# Fitting a nanobody to a thioredoxin surface

How can a binder cover an exposed aromatic ring and a patch of hydrocarbon while accommodating the acidic groups beside them? Nonpolar surfaces benefit from burial, but carboxylates need water or a polar partner. This site, on a thioredoxin from an unclassified Chloroflexota bacterium, presents both. The structures and binding effects described here are computed, not measured, and may be mistaken.

Target: MRGPIQVTERTFEREVLQPAVPVLVDFWASWCPSCRALAPALDEVSREEADRLKVVKIDVDRDPVLADRYGVDGLPTLILFQHGREVGRVVGALPKHALLAHFGKHLIPVSAA

Starting nanobody: QVQLQESGGGLVQAGGSLRLSCTVSGRTSSIKALGWFRQAAGKGREFVAAMLWGEGSTYHTDSVKGRFTISKDSAKNTMYLQMNSLKPEDTAVYYCAHIPSVRNPAPPSYYVNWGQGTQVTVSS

The two are predicted to dock like this:
């Protein structure tokens, strides 16, 4: 059972690009109120969808190079990666149901039906 | 490179209003955030307000919240600072500045380009 993990430039390839399951990346900052508002929903999604989705966080103050590389222009920015490629993004805080509605079409069922 | 030019400063009575402009030229497609700083005589540059250029989120230091409003006109590559209810302690040289990445807007050391400044003087 996993909460969101902190990812840096050093760990990005291993934690975001290489996994077989989709990886949802939250670009955030501690000075960003909407990022703080998003955090509980993201924690719930991370726990509840752990078999189908990996959730990670990138602090833009610690890793501005990653934020620049992926064109992060606002906070929070959520980017979904699948097989090492960006497949979707949203800017702004969303409630849990909207996160699942927006990104859920990309999730791989755990039971591999 | 990004170049910045402030305008709109001047002398105003306490309680009055001014609008500062910051016009940005050069490599404007690289703009991630712009900020306003001020420097009173004998003090360092202090953060006033900033805007994330793309999505438009704004941030203000506590002493100006409710009195100053930051906005933009993207077609003119211009950021504005509307200053209302001005107080003598708002007297300073105001600078606009540019960060090429999304990060904490308060530290002046994160900004890579600065304008020349415009003087705002608030008399009692």
């Amino acid at each position: 059972m996993r909460g969101p993990i902190q990812v840096t430039e050093r760990t990005f390839e291993r934690e975001v690009l290489q996994p077989a399951v989709p990886v949802l990346v939250d670009f955030w900052a501690s000075w960003c109120p909407s990022c703080r508002a998003l955090a509980p929903a993201l924690d719930e999604v991370s726990r509840e969808e752990a078999d189908r989705l990996k959730v990670v966080k990138i602090d833009v103050d610690r890793d501005p190079v990653l934020a620049d590389r992926y064109g992060v222009d606002g906070l929070p920015t959520l980017i979904l990666f699948q097989h090492g490629r960006e497949v979707g993004r949203v800017v702004g805080a969303l409630p849990k149901h909207a996160l699942l509605a927006h990104f859920g079409k990309h999730l791989i069922p755990v039971s591999a039906a | 490179q990004v170049q910045l030019q402030e305008s709109g400063g001047g002398l105003v009575q306490a309680g009055g209003s001014l609008r500062l402009s910051c016009t940005v030229s050069g490599r404007t497609s690289s703009i991630k955030a712009l900020g306003w700083f001020r420097q009173a005589a004998g003090k360092g540059r202090e953060f006033v307000a900033a805007m994330l250029w793309g999505e438009g989120s704004t941030y203000h230091t506590d002493s100006v919240k409710g009195r100053f409003t930051i906005s933009k006109d993207s077609a003119k590559n211009t950021m504005y600072l509307q200053m209302n209810s001005l107080k003598p302690e708002d007297t300073a040289v105001y600078y606009c500045a540019h960060i090429p990445s999304v990060r904490n807007p308060a530290p002046p050391s994160y900004y890579v380009n600065w304008g020349q400044g415009t003087q705002v003087t608030v008399s009692s």

Numbering is sequential along each chain, with no antibody scheme. The target's loops supply Trp31, Asp61, Asp73, Gly74 and Leu75, and a helix carries Pro64, Val65 and Asp68. Each round is compared with the baseline, the best design so far.

## Round 1: P105W

The predicted effect of P105W is negative. Pro105, in the binder's CDR3, rests against target Trp31, whereas the tryptophan variant has no reliable pose. Added bulk or the loss of proline's backbone constraint could be responsible.

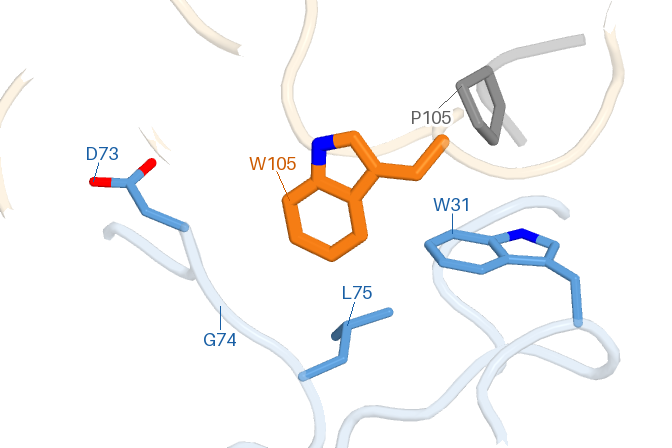
P105W near target Trp31, Asp73, Gly74 and Leu75, with the old side chain gray, the new one orange and target residues blue. Throughout, dashed lines are the polar contacts of just the one model drawn; the discussion ignores those that don't recur across predictions.

## Round 2: V102R

V102R, also in CDR3, is predicted to impair binding. The valine packs against target Asp73 and Leu75; with arginine, the complex cannot be modelled confidently. Despite the nearby acid, this spot may suit compact hydrocarbon better than a long, charged chain.

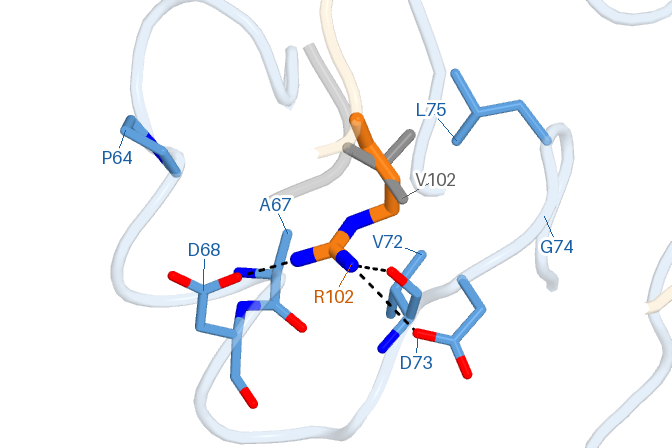
V102R with target Pro64, Asp68, Asp73 and Leu75.

## Round 3: K32N and R103N

Together, K32N and R103N are computed to be unfavorable. Binder Lys32, in CDR1, forms a salt bridge with target Asp73, while Arg103, in CDR3, only grazes target Trp31, Val60, Asp61 and Pro64. The variant's placement is uncertain. Removing two positive charges beside an acidic surface is plausibly costly, but their effects cannot be separated.

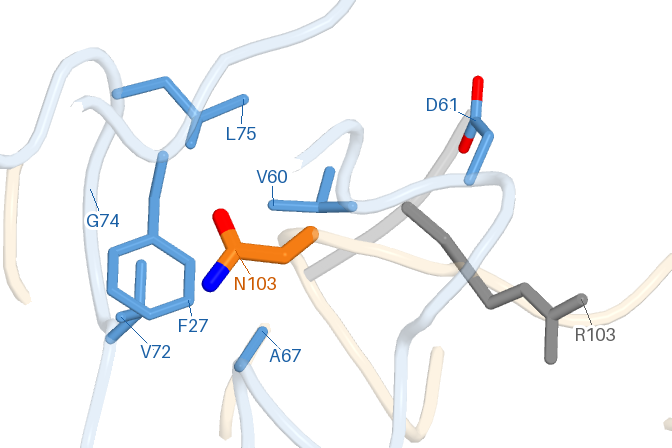
R103N, laid onto the earlier design's pose, near target Val60, Asp61 and Leu75.

## Round 4: A33V

A33V is superior by the score and enters the baseline. Neither alanine nor valine at this CDR1 position touches the target consistently, but binder Ser101 gains a hydrogen bond to target Asp68. The effect may be indirect, through the way the binder's loops settle.

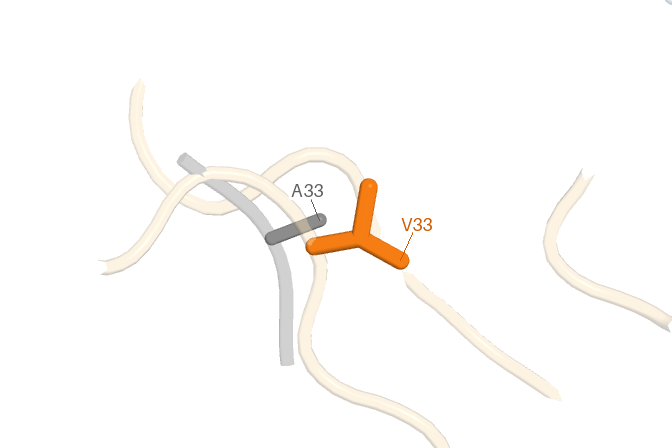
A33V, with no target residue close enough to draw.

## Round 5: G54A

G54A is predicted to improve binding and is kept. The CDR2 glycine has no stable target contact, while alanine's methyl group lies against target Asp73. It probably adds a little buried surface and may stiffen the loop.

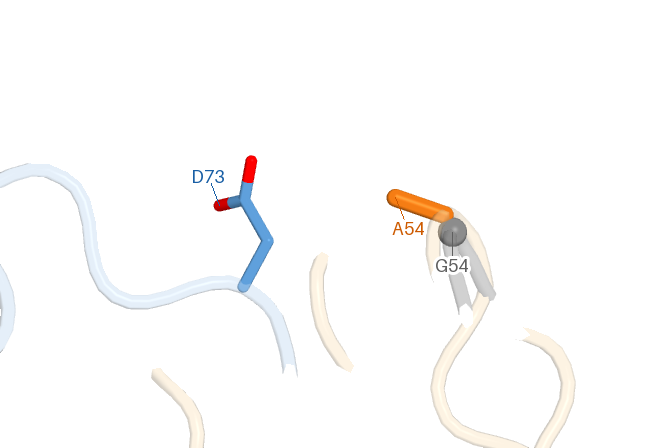
G54A beside target Asp73.

## Round 6: Y59R

For Y59R, the predicted effect is strongly negative. Both tyrosine and arginine at this CDR2 position contact target Trp31, so the partner is unchanged. Tyrosine's flat, rigid ring may simply fit the indole better than a flexible, charged chain does.

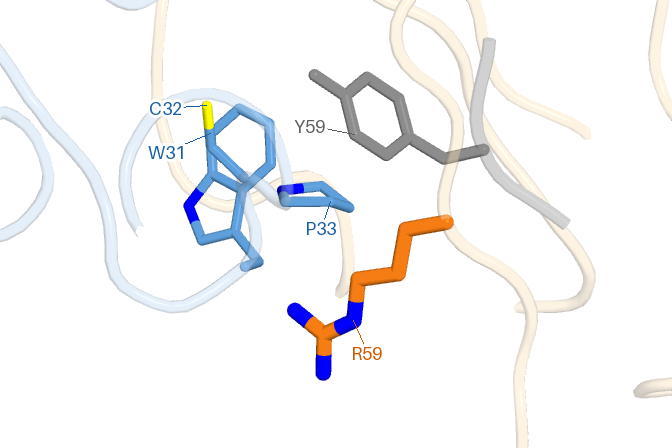
Y59R with target Trp31, Cys32 and Pro33.

## Round 7: V102I and P107I

The CDR3 pair V102I and P107I is computed to be favorable, and both are carried forward. Binder Ile102 retains valine's contacts with target Asp73 and Leu75 and also reaches Trp31. Position 107 makes no lasting contact before or after, and binder Leu52 loses its packing against target Gly74. Fuller nonpolar packing at 102 is an attractive explanation, though neither mutation is tested alone.

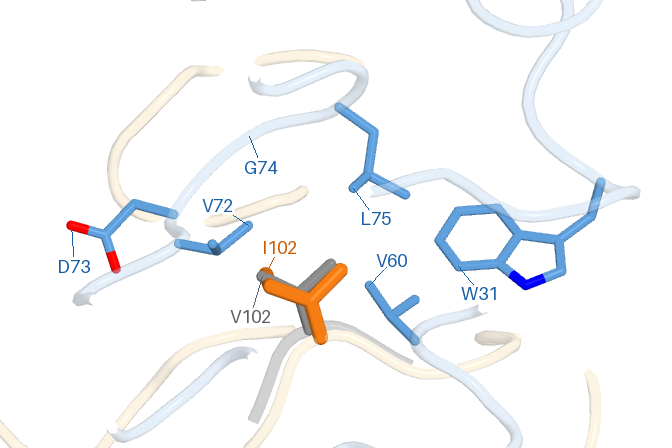
V102I among target Trp31, Asp73, Gly74 and Leu75.

## Round 8: Y59H and I102V

Combining Y59H with I102V gives a design inferior by the score. Binder His59 still meets target Trp31, and Val102 touches the same target residues as isoleucine: Trp31, Asp73 and Leu75. Both side chains shrink, which may loosen the fit, but the contacts do not reveal which matters.

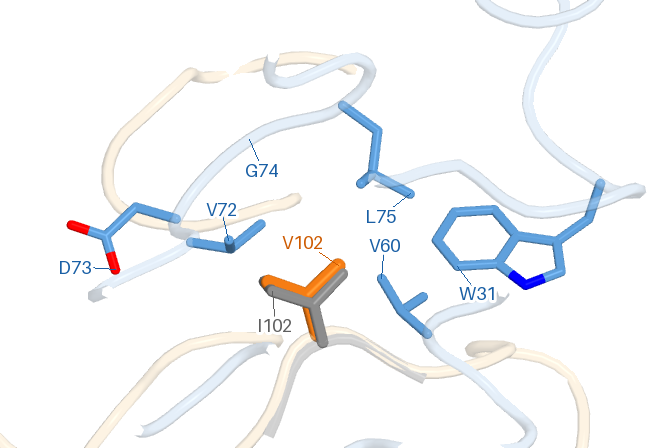
I102V among target Trp31, Asp73, Gly74 and Leu75.

## Round 9: S101L

The predicted effect of S101L, in CDR3, is positive, and it joins the baseline. Serine's hydrogen bond to target Asp68 gives way to leucine packing along the helix at Pro64, Val65 and Asp68. Binder Lys32 gains a salt bridge to that aspartate, and binder Leu52 regains target Gly74. The exchange seems to cover nonpolar surface while still giving the acid a partner.

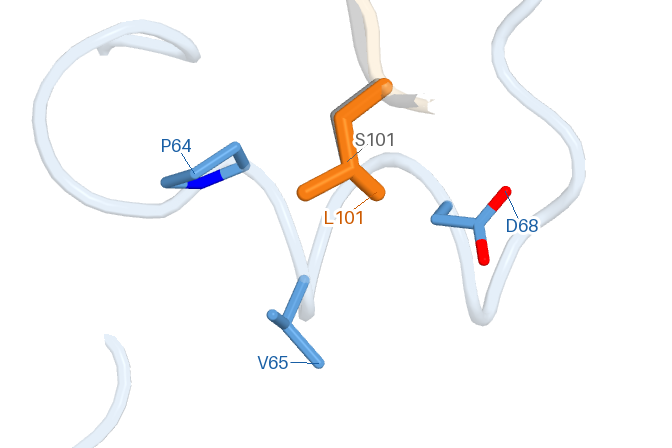
S101L against target Pro64, Val65 and Asp68.

## Round 10: P105F

P105F is predicted to impair binding severely. Phenylalanine touches target Trp31, as the binder's proline does, so the contacts do not explain the drop. As in round 1, an aromatic ring may be no substitute for proline's control of CDR3 shape.

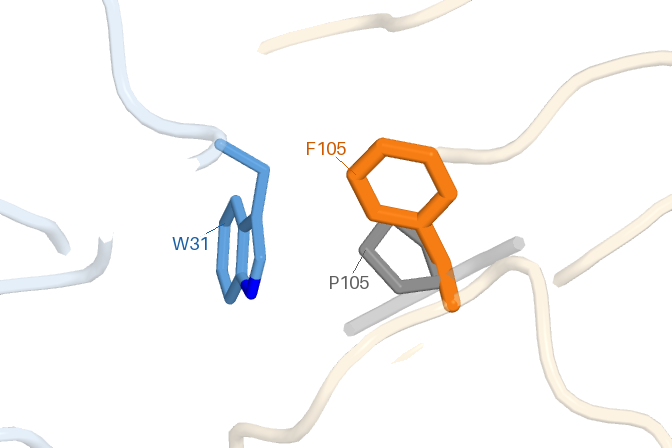
P105F beside target Trp31.

## Round 11: E55S

E55S is computed to be roughly neutral, and the baseline stands. The CDR2 glutamate packs against target Gly74, whereas serine only brushes Asp73 and Gly74. Either that packing is worth little, or its loss is offset by removing a negative charge near an acid.

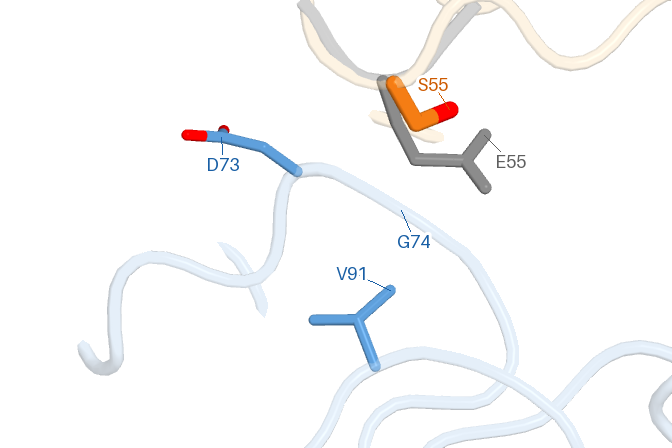
E55S near target Asp73, Gly74 and Val91.

## Round 12: P105I

P105I proves inferior by the score. Isoleucine preserves the contact with target Trp31, but binder Leu101 loses touch with target Val65. This change further along CDR3 fits the idea that proline positions the loop.

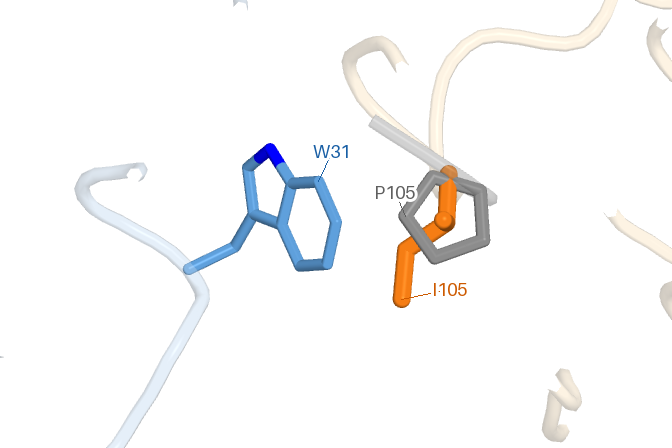
P105I beside target Trp31.

## Round 13: A54R

A54R leaves predicted binding about the same and is not adopted. Arginine keeps the binder's packing against target Asp73 and adds a salt bridge to it. The cost of desolvating and immobilizing a long side chain may cancel that attraction, especially as binder Lys32 already pairs with this acid.

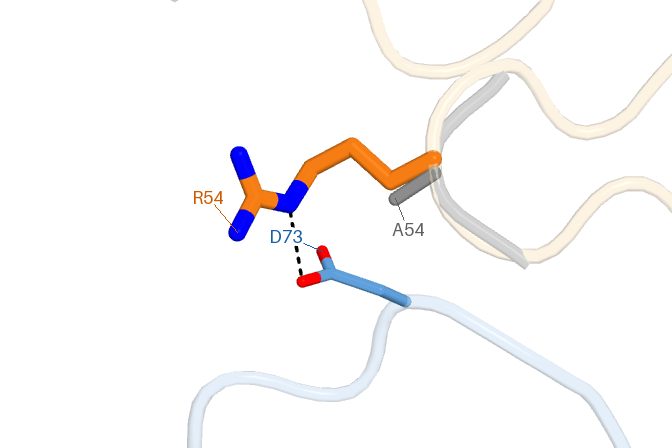
A54R beside target Asp73.

## Round 14: N104Y

N104Y, in CDR3, is computed to be unfavorable. Both asparagine and tyrosine lie against target Trp31 and make a backbone hydrogen bond with target Asp61. The larger ring may fit less comfortably, but the contacts offer no clear cause.

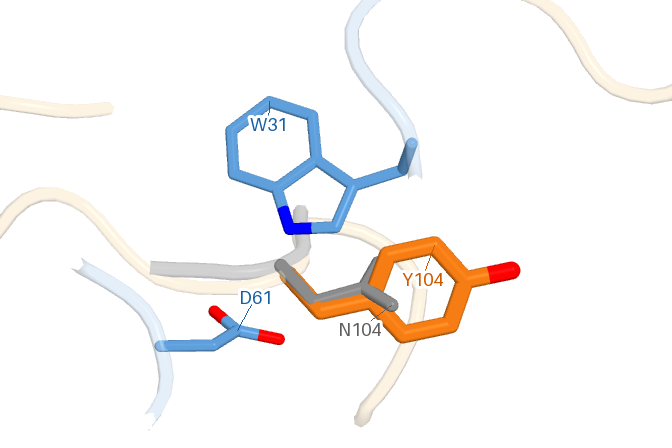
N104Y with target Trp31 and Asp61.

## Round 15: Y59F and L101H

Y59F with L101H has a negative predicted effect. Binder Tyr59 by now touches target Trp31 and Pro33; phenylalanine keeps only Trp31. Binder His101 retains target Pro64 and hydrogen-bonds to Asp68, but lacks leucine's contact with Val65. Binder Lys32 loses its bridge to Asp68, while binder Arg103 gains a hydrogen bond to the target's Asp61 backbone. The new bonds apparently fail to repay the losses, though neither mutation can be singled out.

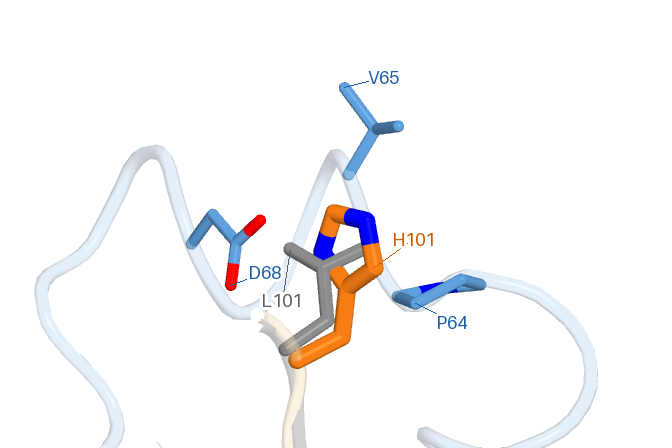
L101H against target Pro64, Val65 and Asp68.

## Round 16: A54I and P105S

A54I and P105S together are predicted to impair binding. Binder Ile54 packs against target Asp73 as alanine does, while Ser105 gives up proline's steady contact with target Trp31. Earlier rounds cast suspicion on losing the proline, but the isoleucine could also contribute.

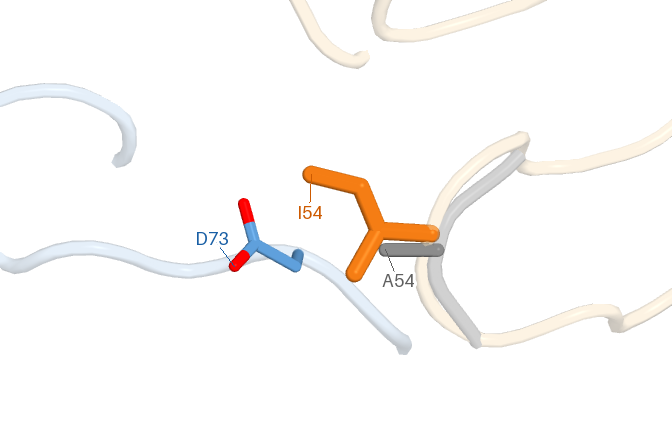
A54I beside target Asp73.

## Round 17: K32D and Y59A

The combination of K32D and Y59A is far inferior by the score. In the baseline, binder Lys32 bridges target Asp68 and Asp73, and binder Tyr59 covers target Trp31 and Pro33. The variant yields no trustworthy pose. Placing an acid near two others and removing an aromatic ring could each be damaging.

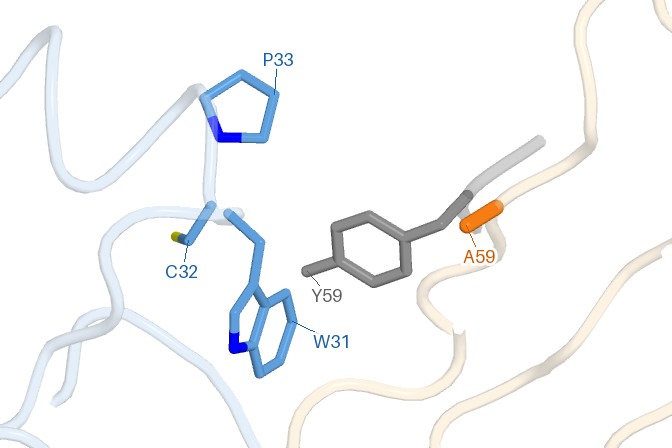
Y59A with target Trp31, Cys32 and Pro33.

## The resulting design

The best design is the baseline from round 9, carrying A33V, G54A, S101L, V102I and P107I. It is far superior to the start by the score, and its interface is predicted with confidence.

Final nanobody: QVQLQESGGGLVQAGGSLRLSCTVSGRTSSIKVLGWFRQAAGKGREFVAAMLWAEGSTYHTDSVKGRFTISKDSAKNTMYLQMNSLKPEDTAVYYCAHIPLIRNPAIPSYYVNWGQGTQVTVSS

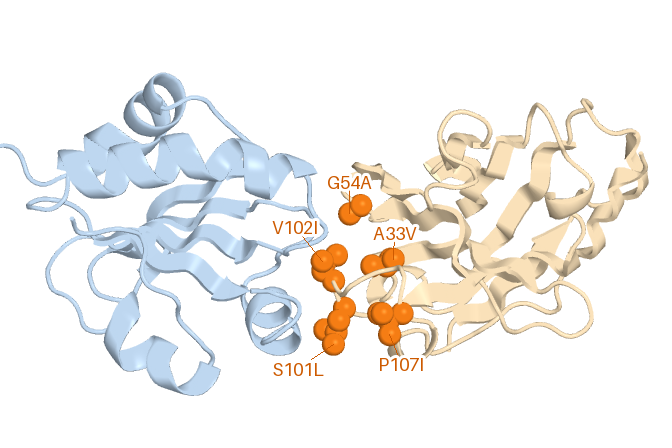
The whole final complex, with the target pale blue, the binder pale orange and side chains that differ from the start as orange spheres.

## What this target wants

The predictions favor surrounding target Trp31 with binder Tyr59, Ile102, Asn104 and Pro105. That means tyrosine's ring at 59, branched hydrocarbon at 102 that also meets target Leu75, a modest polar side chain at 104, and proline at 105. They also favor leucine at binder position 101, along the target helix, and lysine at 32, between target Asp68 and Asp73, although that lysine is only ever replaced alongside another mutation.

At the binder's periphery, alanine suffices at 54, glutamate and serine fare alike at 55, and valine is preferred to alanine at 33 despite making no steady contact.

The predictions argue against replacing binder Pro105, putting arginine at 59 or 102, or introducing tyrosine at 104, and more tentatively against removing positive charge near the target's acids. An extra salt bridge or hydrogen bond does not guarantee better predicted binding here. Close packing, with a partner for the neighboring carboxylates, appears to matter more.